The target is carbon monoxide dehydrogenase from Thermoprotei, or possibly one domain of it: MYSVGKLQIKNTIVINAPRNKVAEFFNDPVKVVECVPGIQSHEIKGTNFKAKVKFKVGAISGTFNTEGYIKEMKPQESYEVYLKGGSIGNSFEAKATVTLSDVEGGKTKLEYSADAKLGGMLAALGRVVENVAADIVKQLFECAEKKVSA

The starting design is a 93-residue minibinder: SELEKELLSLAKEFFDLKDIMDDLADKFEELNGIKGLKDIDGSIPGAAKLVEALKKIAKDDESKRIYEQNKKNFKILKSLMEKFEEVLAKINN

Co-folded model of the target and the binder:
């Protein structure tokens, strides 16, 4: 019998790039997946992806098989991201909404809200998982900004 | 606390063993020219399905050795999860 947990992550960030360039990033799942820290391999088919991702938290490390999609809900304005996966004895399923809007200086305001269900050891490691998830998202957007500014 | 240290230790052992099982499955796929063996879900029943798949496919001595090793690894993995859940129950009580 495995533990089940929930977490919610949301934040607002400003990306130093025009909204159309940020939208191009989210419409290209290859670029998005390549920005995931610890990415080992990926397979992209349309808006759907599969990926193998390695994580490290202190002395604990492991790999996760993930799959999901990135779907444009409103052109250049909103995206739905679905993600599920895990490893033996661990599971997660998450859905996020990403919303883009214009701000001064030709920059983009990005708002995201994600809800996740955790199973197994991930649920028991609660705060550690939340911190890791936040760091992964931060690194992903740092990578995204570099890609859209190039 | 001592129970939280034990929980993290069991998690580390579990993830380390899981990675060993995955590496052996990768070697098995290479030896037999197949893919997708590790697309089994991450649950304990999914790991059992992985071990059963190895059994059905293994023909040569090296493939059979990988099967036997992952069969042993699965038993340990299951024991680690049981111990993990015991410790978790003590913490939540």
């Amino acid at each position: 019998m495995y533990s089940v947990g929930k977490l919610q992550i949301k934040n607002t960030i400003v990306i130093n790039a025009p909204r159309n360039k940020v939208a191009e990033f989210f419409n290209d799942p290859v670029k998005v997946v390549e920005c995931v820290p610890g990415i080992q391999s990926h397979e992209i088919k349309g808006t759907n992806f599969k990926a193998k991702v390695k994580f490290k938290v202190g002395a604990i490390s492991g790999t996760f098989n993930t799959e999901g999609y990135i779907k444009e809900m409103k052109p250049q304005e909103s995206y739905e991201v679905y993600l599920k996966g895990g490893s033996i004895g661990n599971s997660f399923e998450a859905k996020a909404t990403v919303t883009l809007s214009d701000v001064e200086g030709g920059k983009t305001k990005l708002e995201y809200s994600a809800d996740a269900k955790l199973g197994g050891m991930l649920a028991a490691l609660g705060r550690v998982v939340e911190n890791v998830a936040a760091d992964i998202v931060k690194q992903l957007f740092e990578c995204a900004e570099k890609k859209v500014s190039a | 606390s001592e129970l939280e240290k034990e929980l993290l230790s069991l998690a580390k052992e579990f993830f380390d063993l899981k990675d060993i099982m995955d590496d052996l499955a990768d070697k098995f796929e290479e030896l037999n020219g197949i893919k997708g063996l590790k697309d089994i879900d991450g649950s304990i029943p999914g790991a059992a399905k992985l071990v059963e798949a190895l059994k059905k496919i293994a023909k040569d001595d090296e493939s059979k050795r990988i099967y036997e090793q992952n069969k042993k690894n699965f038993k340990i993995l299951k024991s680690l999860m049981e111990k993990f859940e015991e410790v978790l129950a003590k913490i939540n009580n």

The site combines strand residues of the target (Phe55, Ile60, Thr63, Asn65), a turn spanning Ser87 to Ser91, a hydrophobic helix face (Met121, Ala124, Leu125) and the N-terminus. In the starting design, binder helix 1 lies against the strands and the turn, helix 2 reaches target Tyr2 and Ile88, and helix 3 meets the turn and the target's helix. Nothing here has been assayed: all structures and effects on binding are a model's predictions.

## Variant 1: F14E and F15T

The binder with F14E and F15T is predicted to underperform the starting design by a wide margin. Both original rings sit on helix 1, where Phe14 covers target Ile88, Gly89 and Met121, and Phe15 nestles among target Phe55, Ile60, Phe64, Asn90 and Met121. The variant cannot be placed reliably on the target. A carboxylate and a small polar group probably suit this oily surface poorly. The starting design remains the working design, the one on which the next replacements are made.

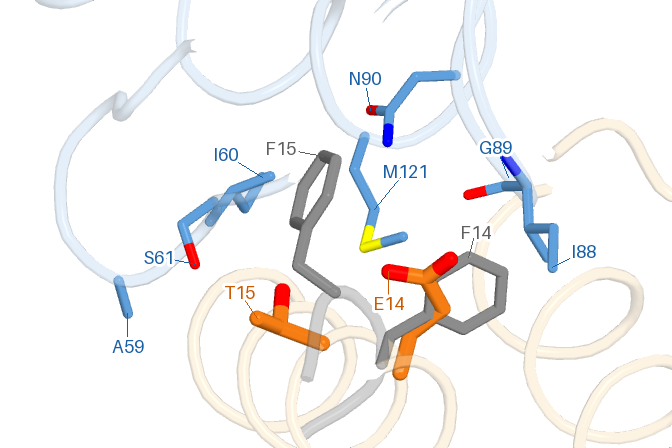
F14E and F15T near target Ile60, Ile88 and Met121, with old side chains in gray, new ones in orange and target residues in blue. Dashes in these pictures mark polar contacts in a single prediction; the text goes by what most predictions agree on, which may be fewer bonds.

## Variant 2: A11I

The binder bearing A11I is expected to bind less well than the working design. Ala11, on helix 1, only grazes target Ile60 and Met121, and with isoleucine no dependable bound arrangement emerges. The contacts leave the cause open, though a rigid, β-branched side chain may fit badly here. Alanine stays.

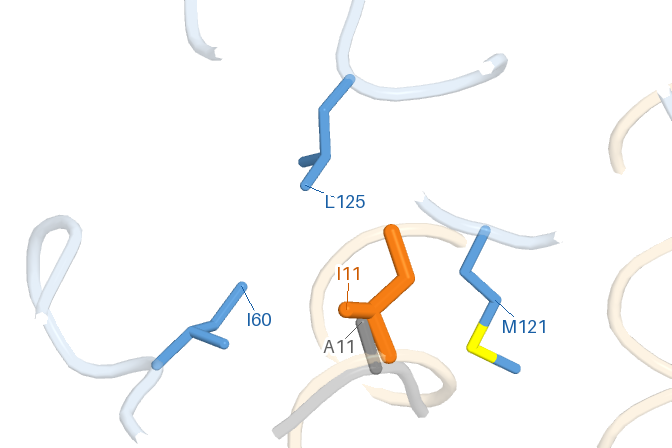
A11I beside target Ile60, Met121 and Leu125.

## Variant 3: F15T and M81V

The F15T and M81V variant's predicted binding falls short of the working design's. Besides losing the Phe15 ring, the binder shortens Met81 on helix 3, which rests against target Gly89 and Met121. Its placement becomes uncertain. Both replacements remove hydrophobic surface, so either could be responsible, and neither is kept.

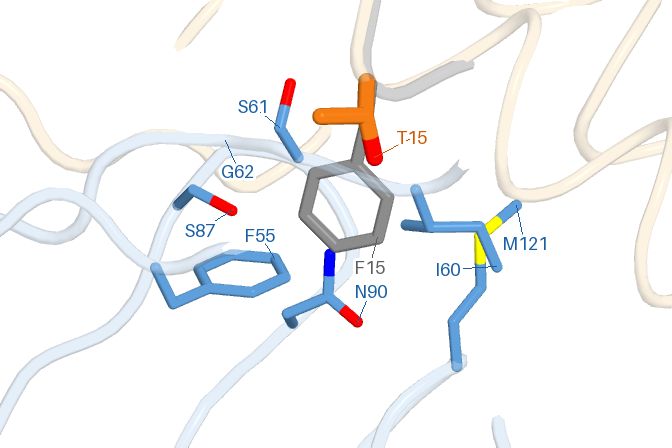
F15T, with the variant laid onto the earlier design's pose, near target Phe55, Ile60 and Met121.

## Variant 4: K18S and E85W

Together, K18S and E85W in the binder strengthen predicted binding. On helix 1, Lys18 merely leans on target Ser87 and Ile88, whereas Ser18 hydrogen-bonds to Ser87 and the backbone of Ile88. On helix 3, Glu85 hardly reaches target Met1 and Tyr2, whereas Trp85 lies against target Ser3 and Ala124. Elsewhere, binder Asp22 gains a hydrogen bond to target Asn65, and binder Phe15 leaves target Phe64.

A short hydroxyl plausibly suits the turn's polar groups, and an indole offers a broad packing surface, but this variant cannot separate their contributions. Both replacements enter the working design.

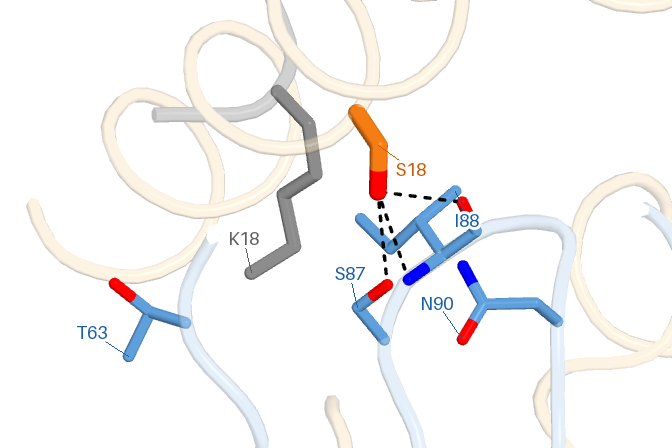
K18S beside target Thr63, Ser87, Ile88 and Asn90.

## Variant 5: A11M and D22K

With A11M and D22K in place, the binder roughly matches the working design in predicted binding. On helix 1, Met11 presses against target Ile60 and Leu125, which alanine only brushes. Farther along, Asp22 gives up a salt bridge with target Lys52 and its bond to target Asn65, while Lys22 bonds to the backbone of target Thr63. Added packing may offset the lost charge pairing, and flexible methionine may fit where isoleucine does not. Neither replacement is carried forward.

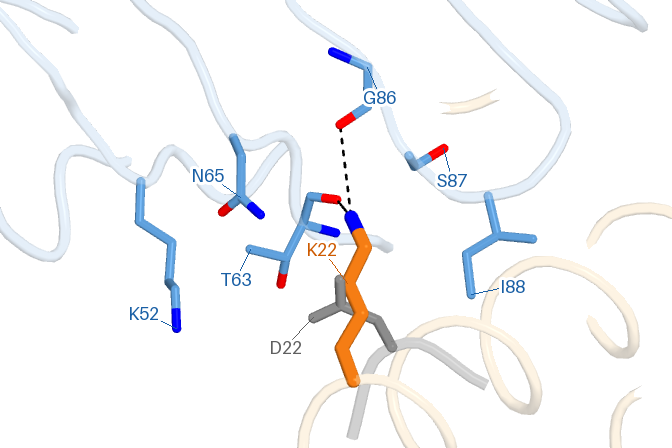
D22K near target Lys52, Thr63 and Asn65.

## Variant 6: F15L and S18D

Relative to the working design, F15L and S18D make the modelled interaction much weaker. Binder Phe15 ordinarily contacts target Phe55, Ile60, Met121 and Leu125, and binder Ser18 bonds to the turn. The variant has no trustworthy bound structure. Leucine may fill the ring's space incompletely, and aspartate cannot donate a hydrogen bond as serine does. Both are dropped.

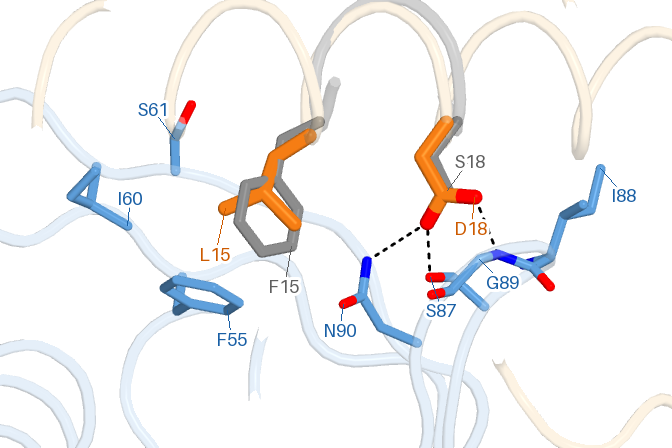
F15L and S18D near target Phe55, Ile60, Ser87 and Ile88.

## Variant 7: F15S and P45E

The binder with F15S and P45E is predicted to underperform the working design. Its Ser15 trades the ring's hydrophobic packing for a hydrogen bond to the backbone of target Ser61. On helix 2, Pro45 rests on target Tyr2, which Glu45 scarcely reaches. The new polar bond apparently cannot repay the lost packing, and the working design is unchanged.

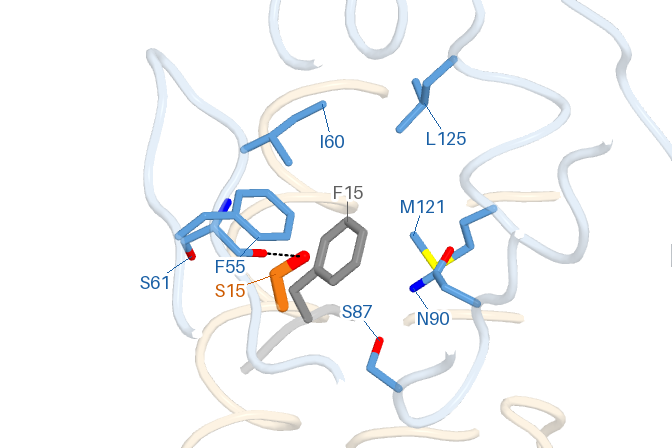
F15S among target Phe55, Ile60, Ser61 and Met121.

## Variant 8: L77K and E82R

The binder bearing L77K and E82R is expected to bind far less well than the working design. Both lie on helix 3, where Leu77 contacts target Ile88 and Glu82 has no lasting partner on the target. The variant's position is too uncertain to assign new contacts. Putting a charge against the target's isoleucine is the likelier problem, although the arginine may contribute. Neither is kept.

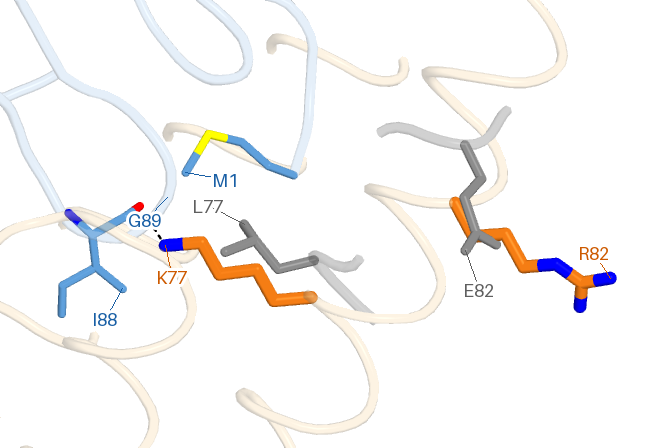
L77K and E82R with target Met1, Ile88 and Gly89.

## Variant 9: D41R and L50V

The D41R and L50V variant's predicted binding parallels the working design's. In the binder's loop, Asp41 just brushes target Ser91, while Arg41 lies against target Ile88. On helix 2, shortening Leu50 to valine withdraws a contact from that same isoleucine. One contact may simply substitute for the other, and the working design stays as it is.

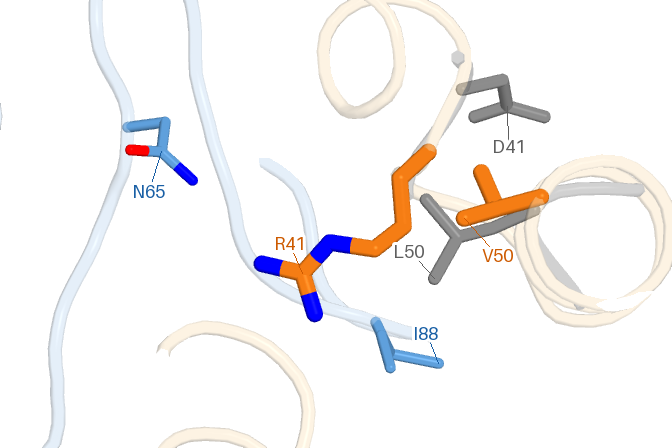
D41R and L50V, with the old binder laid onto the new pose, near target Asn65 and Ile88.

## Variant 10: M81W

The helix 3 replacement M81W greatly strengthens predicted binding. Binder Met81 touches target Gly120 and Met121; Trp81 keeps both and extends to target Tyr2 and Gly89. Glycines leave their backbone exposed, which probably suits a broad, flat indole. Elsewhere, binder Phe14 and Ala47 gain packing against target Ile88, although binder Ser18 and Gly42 each lose a hydrogen bond to the turn. M81W joins the working design.

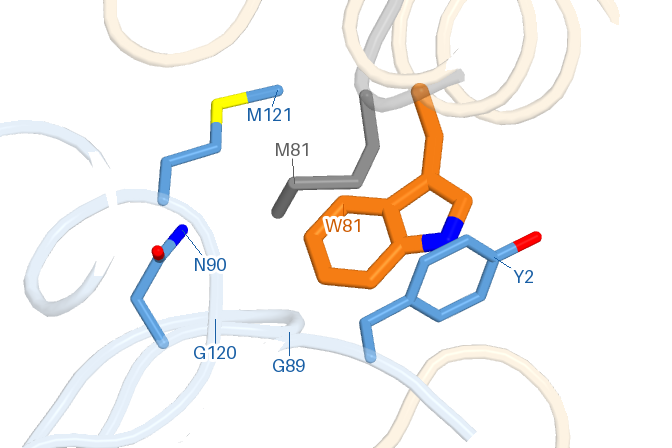
M81W beside target Tyr2, Gly89, Gly120 and Met121.

## Variant 11: F14T

With F14T in place, the binder falls below the working design in predicted binding. Phe14 on helix 1 spans target Ile88 and Met121, but Thr14 reaches only the methionine. Binder Trp85 also loses contact with target Met121. As a lone replacement, this suggests that bridging the turn and the target's helix matters. Phenylalanine stays.

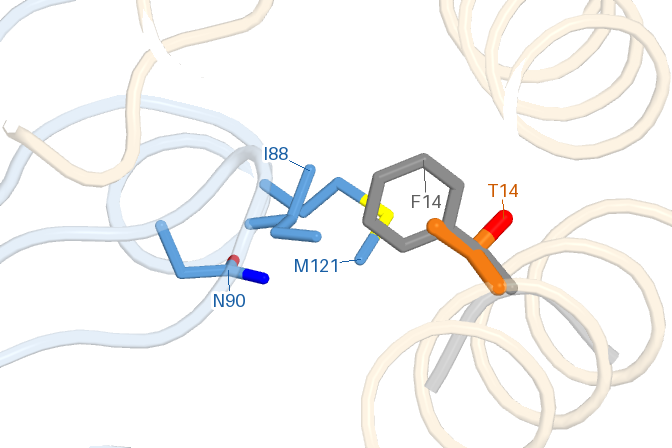
F14T beside target Ile88, Asn90 and Met121.

## Variant 12: F15V and K90L

Relative to the working design, F15V and K90L make the computed interaction weaker. Binder Val15 holds on to target Ile60 but loses the ring's contacts with target Phe55, Asn90 and Met121. Binder position 90, on helix 3, has no persistent target contact as either lysine or leucine. The loss therefore probably comes from valine, which is hydrophobic but short. Both replacements are set aside.

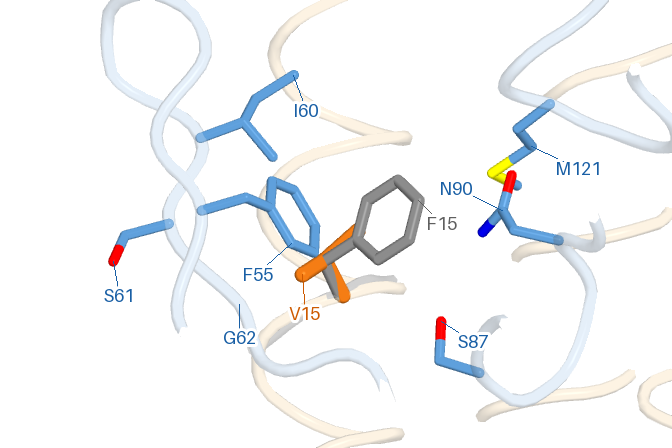
F15V among target Phe55, Ile60, Asn90 and Met121.

## Variant 13: F14I and I44S

The binder with F14I and I44S is predicted to fall far behind the working design. Like threonine, binder Ile14 keeps target Met121 and loses target Ile88. On helix 2, Ile44 skims target Ile88 and Gly89, and Ser44 skims only the glycine. Thinner hydrophobic cover over the turn may explain the drop, which comes despite a new salt bridge from binder Asp39 to target Lys50. Neither replacement is kept.

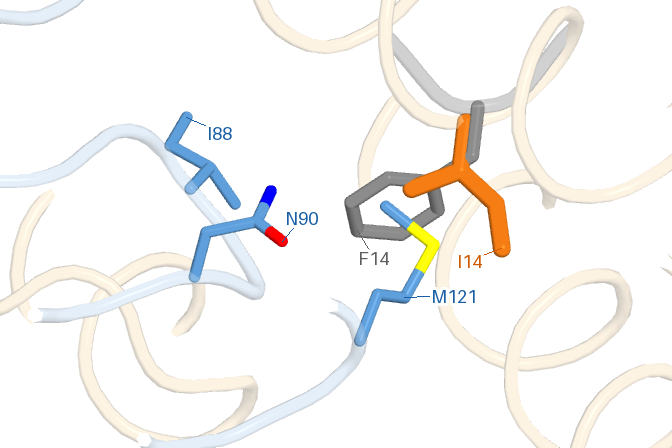
F14I beside target Ile88, Asn90 and Met121.

## Variant 14: D41G and W81M

The binder bearing D41G and W81M outperforms the working design in predicted binding. In its loop, Asp41 has no stable target contact, whereas Gly41 forms a backbone-to-backbone hydrogen bond with target Gly89. Returning binder position 81 to methionine gives up target Tyr2 and Gly89 while keeping Gly120 and Met121.

Glycine can adopt backbone angles that other residues resist, which may let the loop pair with the turn. Since tryptophan is strongly favored in variant 10, D41G is the likelier source of the gain, but it is not tested alone. Both replacements are carried forward.

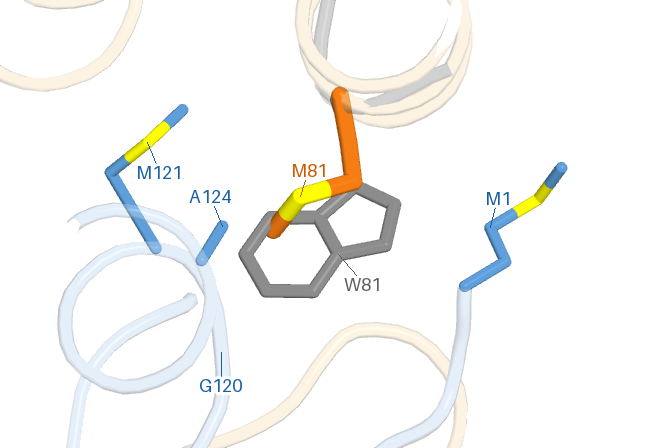
W81M, with the old binder laid onto the new pose, near target Met1, Gly120, Met121 and Ala124.

## Variant 15: W85E

The W85E variant's predicted binding is far weaker than the working design's. Trp85 on helix 3 now lies against target Met1 and Ala124, and Glu85 finds no lasting partner. Binder Met81 also slips off target Gly120. A charged side chain seems a poor substitute for the indole on this nonpolar patch, which supports a role for E85W in variant 4. Tryptophan stays.

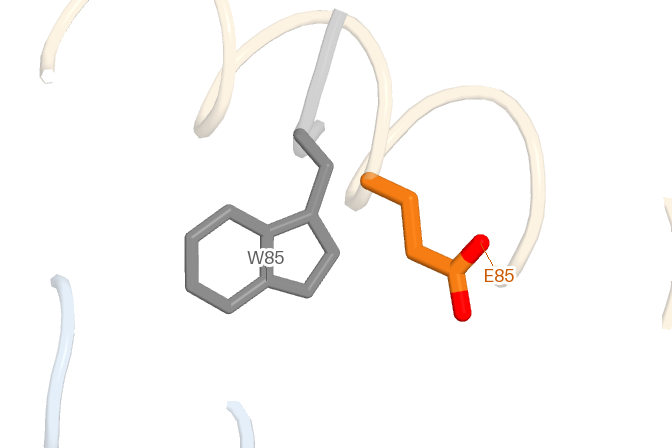
W85E, with the old binder laid onto the new pose and no target residue close enough to be drawn.

## Variant 16: F84A

The helix 3 replacement F84A weakens predicted binding relative to the working design. Binder Phe84 spreads across target Met121, Ala124 and Leu125, while Ala84 retains only the methionine. Binder Leu7, Leu8 and Ala11 pick up contacts nearby, but these apparently cannot replace the ring's cover of the target's helix. F84A is not kept.

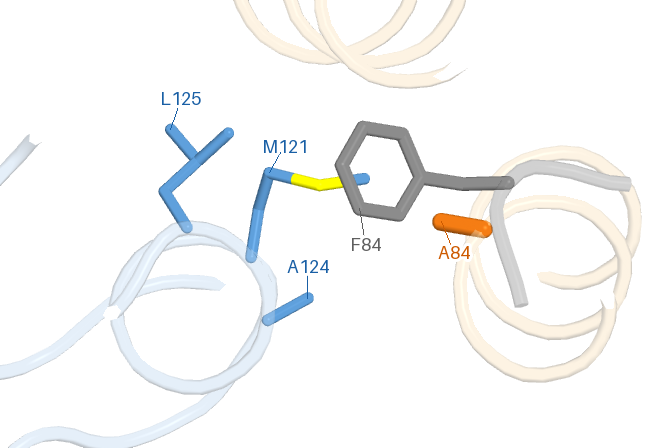
F84A facing target Met121, Ala124 and Leu125.

## What the target wants

The best design overall is variant 14, which differs from the start by K18S, D41G and E85W and is predicted to bind far better, with a confidently modelled interface.

Its sequence is: SELEKELLSLAKEFFDLSDIMDDLADKFEELNGIKGLKDIGGSIPGAAKLVEALKKIAKDDESKRIYEQNKKNFKILKSLMEKFWEVLAKINN

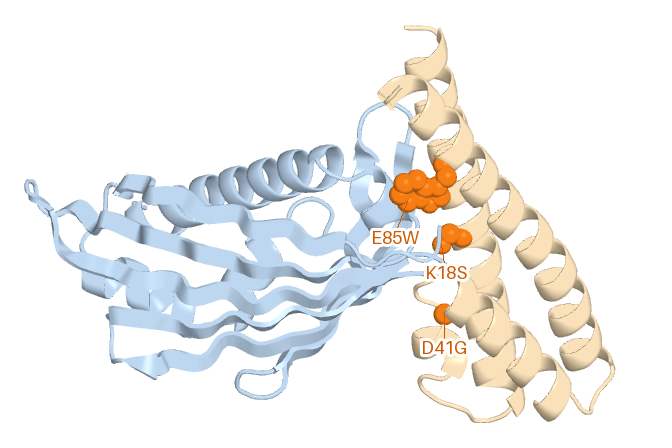
The whole final complex, with the target in pale blue, the binder in pale orange and the side chains that differ from the start as orange spheres.

The predictions favor large aromatic side chains around target Met121. Binder Phe14 links that methionine to the turn, Phe84 covers the target's helix, and Trp85 reaches between that helix and the target's N-terminus. Single replacements support each of these. Binder Phe15 fills the space beside target Phe55 and Ile60, and every variant lacking it fares worse, though each carries a second replacement. Binder position 81 accepts methionine and favors tryptophan in the one direct comparison; tryptophan alongside Gly41 is untested.

At the target's turn, the favored design uses small residues that hydrogen-bond: binder Ser18 through its hydroxyl, and Gly41 and Gly42 through their backbones. Hydrophobic binder residues such as Met21 and Leu50 flank target Ile88. The predictions argue against shrinking the aromatic side chains or exchanging them for charged ones and, less certainly, against aspartate at binder position 18, lysine at 77 and serine at 44. Added hydrophobic bulk must also fit, since isoleucine at binder position 11 is predicted to weaken binding.